A lone tyrosine sits on a loop at the edge of a mostly helical binding site, where greasy side chains lie among polar and charged ones. The site belongs to ATP synthase subunit delta from a Rhodothermaceae bacterium, and the binder is a 63-residue minibinder. Every structure and outcome here is computed, and nothing has been measured.

Target sequence: MTSSVVAQRYAQALFNETTTVSSVTDDVALLIQTLSNSSELERCLKSPVIPRHKKSAILQTLFAEYVHAVTLRFLQMLVQRGREPLLSTILDRFLVLSDESQGITPVHARVYSELSEDEQARLQSVLSTRLNRTVRLQVTEDPALMGGIVLEIGDTVYDGSVQHQLSLLQGRLHVQA

Starting binder: SEFSDKQLDVLVNAIAGMLKLKKENGKLSKKQVKELDKAFNDGAKEGKDYDEVMEEFRKKMKQ

The predicted pose of the binder on its target:
Amino acid sequence: MTSSVVAQRYAQALFNETTTVSSVTDDVALLIQTLSNSSELERCLKSPVIPRHKKSAILQTLFAEYVHAVTLRFLQMLVQRGREPLLSTILDRFLVLSDESQGITPVHARVYSELSEDEQARLQSVLSTRLNRTVRLQVTEDPALMGGIVLEIGDTVYDGSVQHQLSLLQGRLHVQA
Amino acid sequence: SEFSDKQLDVLVNAIAGMLKLKKENGKLSKKQVKELDKAFNDGAKEGKDYDEVMEEFRKKMKQ
């Protein structure tokens, strides 16, 4: 059984708690943001040399005052079962389940250079209108695009990058040495 | 990577400080998070405790 299948099962179990404790969704957002802001925390949780009781104490110290008791118990259960290295994967799978349940469409935009906050808001608004859905927009810089934008919407990729246009021209010209 | 007990303490203080400031101010930029992490690492070398680092950092945020 692969790590992704195990992570999916834990994510489903936590997601089932949202029907009773709706604040679990906010707790997951907090956890994702905290891990995004600290790669060292994720490395700590993945480390085989840090004893489980220390990992439990760290999670208690950091989150007991900020998350619902159900969420904290879930984190402690992961440590008890040796699944804490999968935490970020579990939380990512939870977000997919949560978005699906709310009709939220995740969109990942790769752009050549940073979008201003106004540009991101406009892009999100245009996408929401065009898709007739609530959009969760994530923007990443990718200088390899050389300009333009790539939009990943569910399983569909809309590639408007300069890199892609040059690749199409190179394929047509077949400049083999 | 291996973490010493001192490195774990600095890590925990930096994340706890980030969560505290985020609760107080609503949001921290990625730059502010890096500056806070640096403040706790530097403070540890100088023997500063959690509260001392936090107070100094709060003063910087008001500028």
């Amino acid at each position: 059984m692969t790590s992704s299948v195990v992570a999916q099962r834990y994510a489903q179990a936590l997601f089932n708690e949202t029907t009773t404790v709706s604040s679990v969704t906010d707790d997951v957002a907090l956890l994702i943001q905290t891990l995004s802001n600290s790669s060292e925390l994720e490395r700590c949780l993945k480390s085989p040399v840090i004893p489980r009781h220390k990992k439990s104490a760290i999670l208690q110290t950091l989150f007991a005052e900020y998350v619902h008791a159900v969420t904290l118990r879930f984190l402690q259960m992961l440590v008890q079962r040796g699944r804490e290295p999968l935490l970020s994967t579990i939380l990512d799978r939870f977000l997919v389940l949560s978005d699906e349940s709310q009709g939220i469409t995740p969109v990942h935009a790769r752009v050549y250079s940073e979008l201003s906050e106004d540009e991101q808001a406009r892009l999100q608004s245009v996408l929401s209108t065009r898709l007739n859905r609530t959009v969760r927009l994530q923007v990443t810089e990718d200088p390899a695009l050389m300009g333009g934008i790539v939009l990943e919407i569910g399983d569909t990729v809309y590639d408007g990058s300069v890199q892609h246009q040059l690749s199409l021209l190179q394929g047509r010209l077949h400049v083999q040495a | 990577s291996e973490f010493s007990d001192k490195q774990l303490d600095v890590l925990v203080n930096a994340i706890a400080g980030m969560l505290k400031l985020k609760k107080e101010n609503g949001k921290l930029s990625k730059k502010q998070v890096k500056e806070l992490d640096k403040a706790f690492n530097d403070g540890a070398k100088e023997g500063k405790d959690y509260d001392e680092v936090m107070e100094e950092f709060r003063k910087k945020m008001k500028q």

The binder lays its first helix across the target's L41, I58 and L62, reaching the tyrosine, Y66, near the helix's far end. Each variant is built on the current lead, initially the starting design, and compared with it. Substitutions are always in the binder.

Q: What does K20->E, a charge reversal in the first helix, do?

A: The variant is predicted to bind much worse. The lysine only grazes the target's Y66, yet with glutamate the binder has no reliable placement. So faint a contact does not explain the loss, and the lead is unchanged.

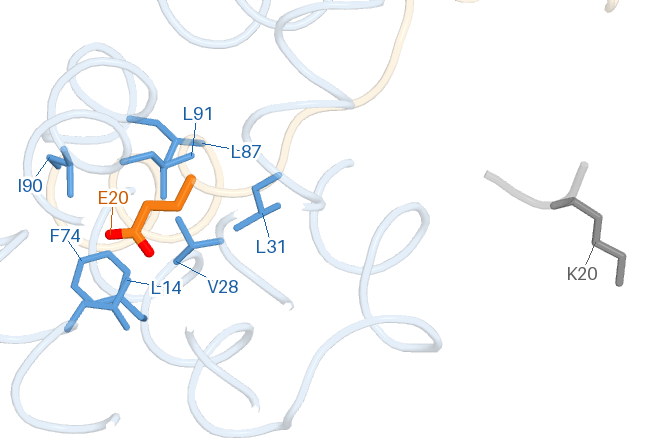
K20->E laid onto the earlier pose near target L14, V28, L31 and F74, with the old side chain gray, the new one orange and target residues blue. Each close-up shows one of several predicted models, with close polar atoms joined by dashes; the description keeps to bonds found in a majority of the models.

Q: How does F3->I + K20->Y, in the opening loop and first helix, fare?

A: Predicted binding is worse. The binder's F3 rests against the target's R43, C44 and I50, while K20 brushes Y66. The variant's position is uncertain, and neither substitution can be singled out.

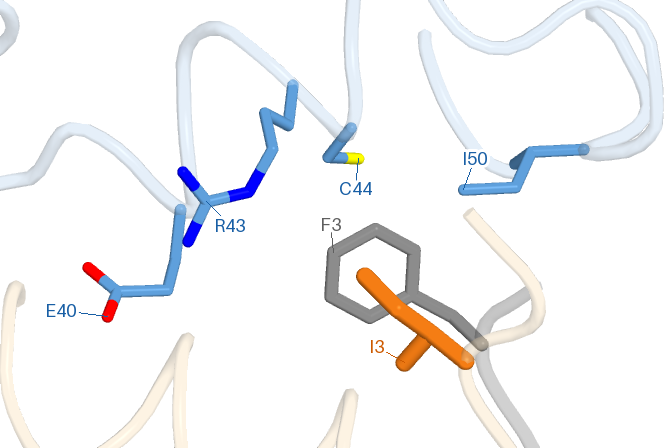
F3->I with target E40, R43, C44 and I50.

Q: What follows from E2->T + D5->E, near the binder's N-terminus?

A: This pair is predicted to bind far worse. Binder E2 skims the target's V49, and D5 forms a salt bridge with the target's K54. Glutamate keeps that charge on a longer arm, but no dependable complex emerges, and either change could be responsible.

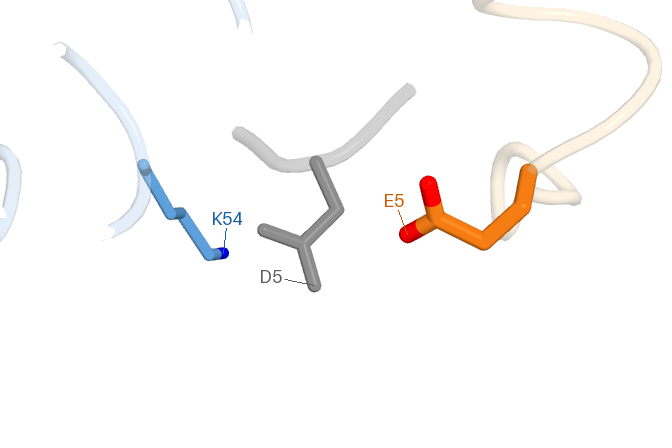
D5->E laid onto the earlier pose, with target K54.

Q: How does M18->H + K20->F, both in the first helix, compare?

A: It is expected to bind much worse, with no trustworthy pose. The binder's M18 lies against the target's T34 and N37, and K20 is at the fringe by Y66. Both flexible chains become rigid rings, so their effects cannot be separated.

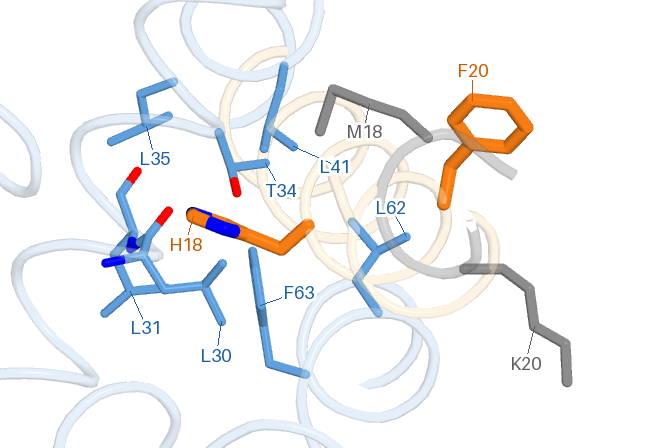
M18->H + K20->F laid onto the earlier pose, with target residues including L30, T34, L41 and L62.

Q: And M18->L on its own?

A: The prediction is for worse binding, and the binder's placement becomes doubtful. Leucine is also hydrophobic, but shorter and branched. Methionine's pliable chain may fit better over the target's T34 and N37.

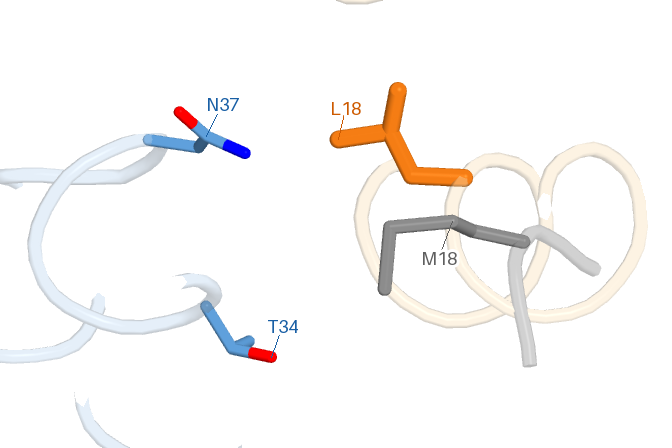
M18->L with target T34 and N37.

Q: What happens with F3->L in the opening loop?

A: The binder is predicted to bind far worse and finds no convincing position. Phenylalanine offers a broad, flat face to the target's R43, C44 and I50. Neither leucine nor the earlier isoleucine has one, which suggests that the ring matters.

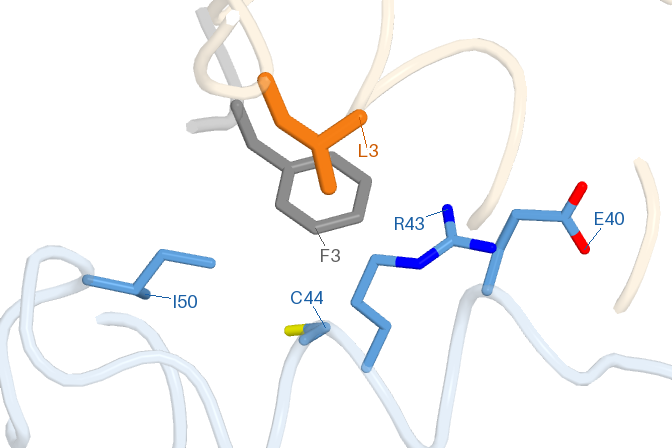
F3->L with target E40, R43, C44 and I50.

Q: What is the effect of L8->F in the first helix?

A: Modelled binding is much worse, and the pose is unreliable. The leucine lightly touches the target's C44, I50, K54 and I58. With neighbours on several sides, a larger ring may have too little room.

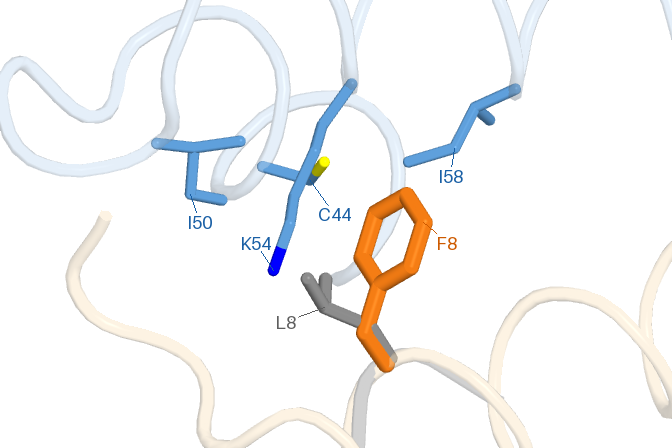
L8->F laid onto the earlier pose, with target C44, I50, K54 and I58.

Q: One helical turn along, how does V12->M do?

A: It is predicted to bind far worse. The binder's valine sits against the target's I58, while the methionine variant has no well-defined placement. A longer chain may crowd a spot that suits a compact one.

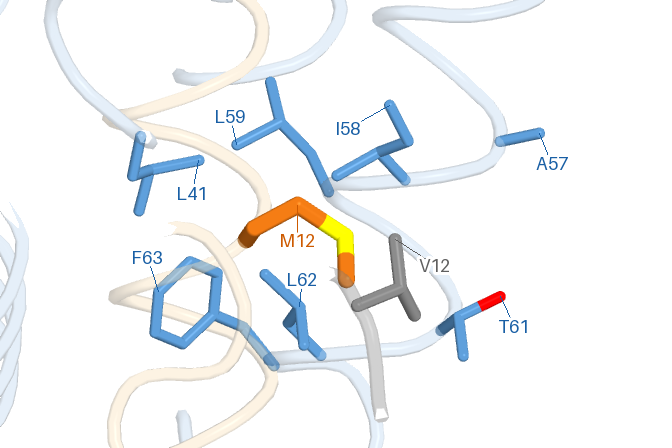
V12->M laid onto the earlier pose, with target residues including L41, I58, T61 and L62.

Q: What comes of L19->R, late in the first helix?

A: Much worse binding is predicted, with no credible pose. The leucine nestles among the target's L30, L62, F63 and Y66. Arginine would bring a charge into this greasy pocket, probably at a high cost in lost hydration.

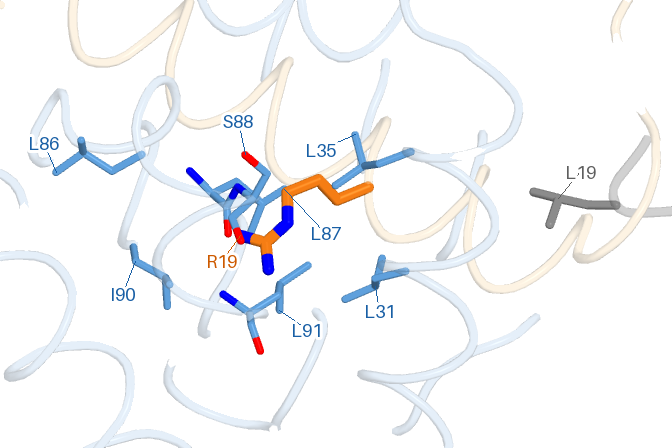
L19->R laid onto the earlier pose, with target residues including L31, L35, L87 and I90.

Q: How does K22->I + N41->Q, one substitution in each helix, fare?

A: This variant is predicted to bind better and becomes the current lead. The binder's K22 lies against the target's Q33 and hydrogen bonds to it, whereas isoleucine only brushes it. Binder position 41 has no lasting target contact either way. These contacts do not explain the gain, and neither substitution can take sole credit.

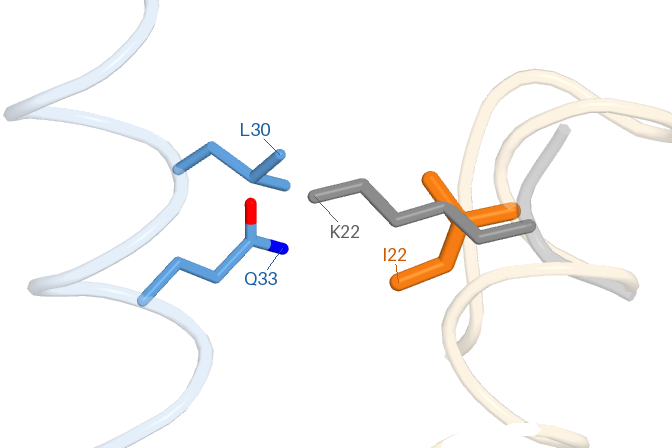
K22->I with target L30 and Q33.

Q: What does L28->I, in the loop between the binder's helices, do?

A: Predicted binding is better again, and the substitution is carried forward. Leucine makes no persistent contact, while isoleucine lightly meets the target's Q33 and N37. Branching nearer the backbone may settle the loop against the target, though the contact is slim evidence.

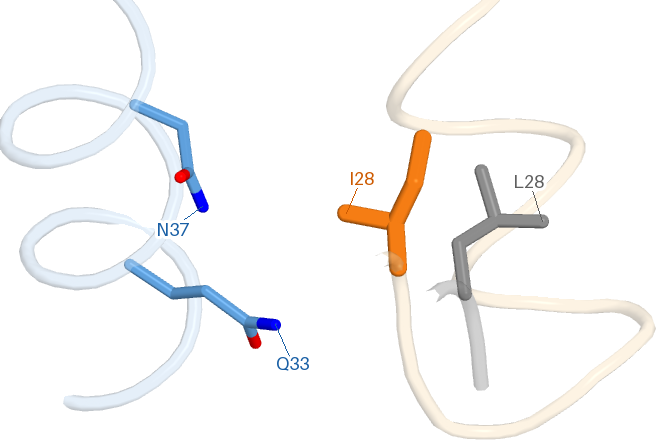
L28->I with target Q33 and N37.

Q: What about I15->V, midway along the first helix?

A: The variant is expected to bind better and takes over as the current lead. Isoleucine touches the target's S38, L41 and L62, and valine keeps L41 and L62. Elsewhere, binder L11 gains contact with the target's L41 and C44, and binder K23 with L30. Removing one carbon may let the helix seat more closely.

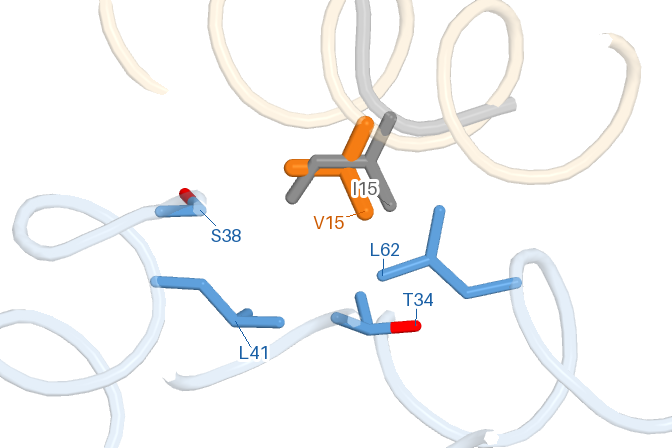
I15->V with target T34, S38, L41 and L62.

Q: How does V12->D in the first helix compare?

A: It is predicted to bind much worse, and its placement is uncertain. Aspartate would set a charge where valine meets the target's hydrophobic I58. Together with the methionine result, this suggests a need for something both small and nonpolar.

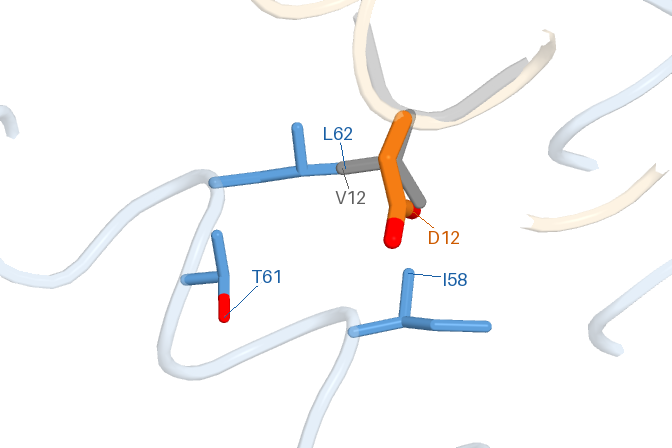
V12->D with target I58, T61 and L62.

Q: What follows from V33->A + D37->T in the second helix?

A: Predicted binding is about the same, so the current lead stays. Alanine still meets the target's N37, and threonine grazes the target's E40 where aspartate has no steady partner. The backbone of binder I28 gains a hydrogen bond to the target's Q33, while binder M18 loses T34 and K23 loses L30. These shifts may offset one another.

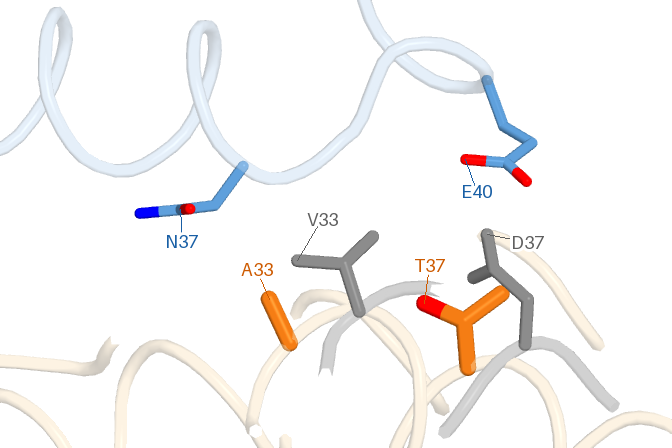
V33->A + D37->T with target N37 and E40.

Q: What happens with I22->P, near the end of the first helix?

A: The binder is predicted to bind far worse. In the current lead, I22 rests on the target's L30 and Q33, but proline makes no lasting contact. Binder K23 also loses the target's L30 and Y66, although N25 gains a hydrogen bond to the target's E117. Proline lacks a backbone hydrogen to donate and probably distorts the helix end.

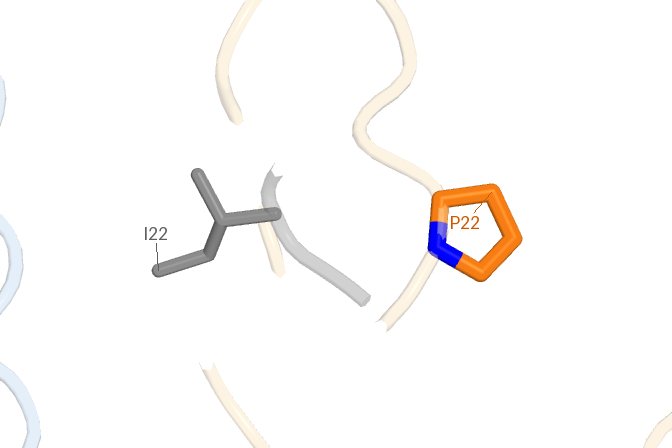
I22->P, with the previous binder laid onto the new pose and no target residues drawn.

Q: What does V33->A do alone?

A: It leaves predicted binding essentially unchanged and is not kept. Alanine, like valine, contacts the target's N37. Binder I28 settles against that residue and forms a backbone hydrogen bond to Q33, while K23 loses the target's L30. Valine's extra bulk seems dispensable here.

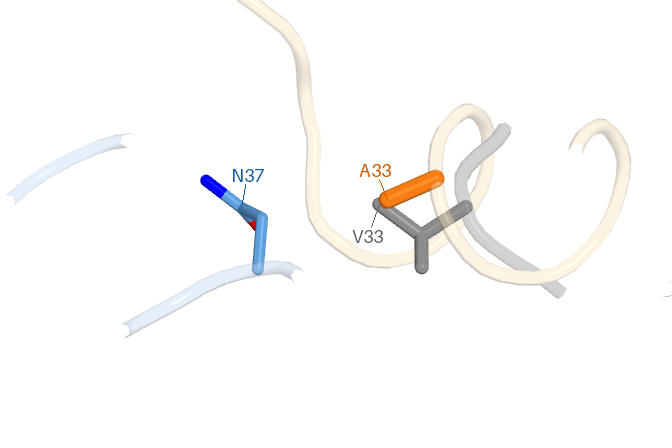
V33->A with target N37.

Q: How does K23->Y, at the end of the first helix, fare?

A: Much worse binding is predicted. The lysine lies against the target's L30 and Y66, as its long carbon stem allows. Tyrosine gives no dependable pose, perhaps because a rigid ring cannot follow the same path.

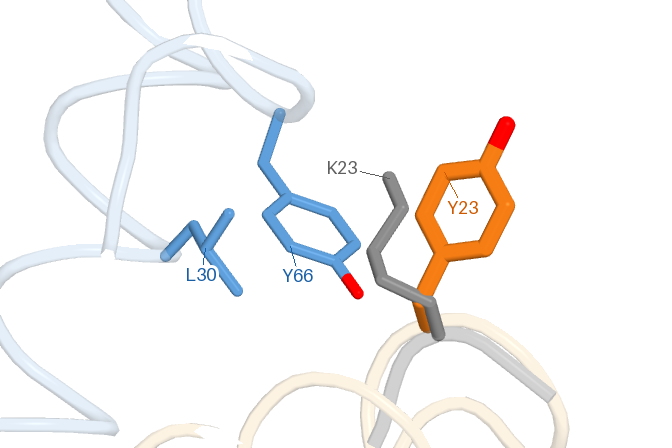
K23->Y with target L30 and Y66.

Q: And K23->Q?

A: This variant is also predicted to bind far worse. Glutamine keeps the target's Y66 but loses L30. Lysine's reach or charge may matter, since V33->A loses the same L30 contact at no evident cost.

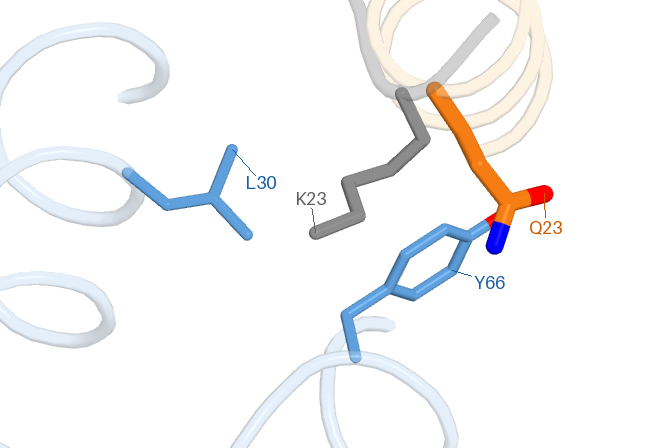
K23->Q with target L30 and Y66.

Q: What is the effect of K23->S?

A: Predicted binding is worse, and the current lead stands. Serine likewise touches the target's Y66 without L30. All the replacements lack lysine's positive charge and long, flexible stem, but the contacts do not explain why serine costs less than glutamine.

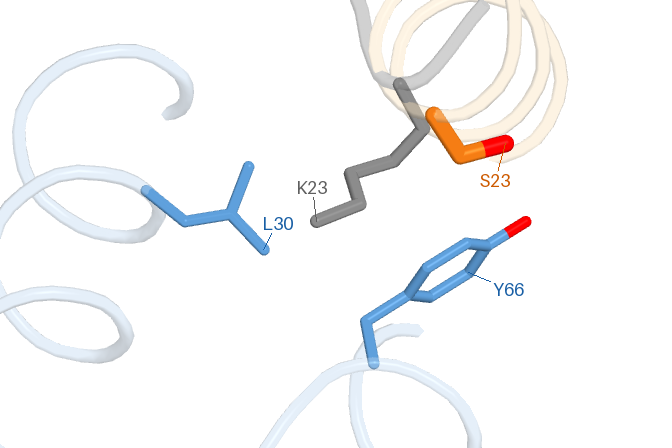
K23->S with target L30 and Y66.

The best design overall carries I15->V + K22->I + L28->I + N41->Q. It is predicted to bind far better than the start, with a confidently modelled interface.

Final binder: SEFSDKQLDVLVNAVAGMLKLIKENGKISKKQVKELDKAFQDGAKEGKDYDEVMEEFRKKMKQ

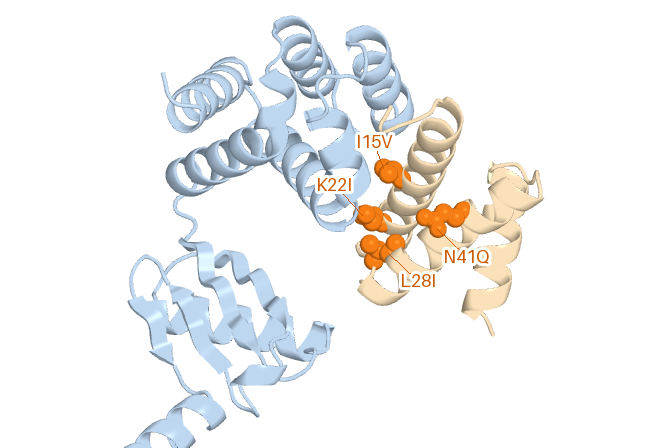
The final complex, with the target pale blue, the binder pale orange and side chains that differ from the start as orange spheres.

For this target, the predictions favor a helix with a closely fitted hydrophobic face. On the binder, that means L11 against the target's E40, L41 and C44, compact valines at 12 and 15 over I58, L41 and L62, and L19 in the pocket around L30, L62, F63 and Y66. They also favor an aromatic ring at binder position 3 beside the target's R43, C44 and I50, flexible methionine at 18 over T34 and N37, and lysine at 23 along L30 and Y66.

At the edges, binder D5 and K27 form modelled salt bridges with the target's K54 and E117. Isoleucine suits binder position 28 and appears to suit 22, although it arrives there alongside another substitution, while position 33 accepts valine or alanine. The predictions disfavor extra bulk at binder positions 8 and 12, charge at 12 or 19, glutamate at 20, proline at 22, and trading F3 or M18 for leucine.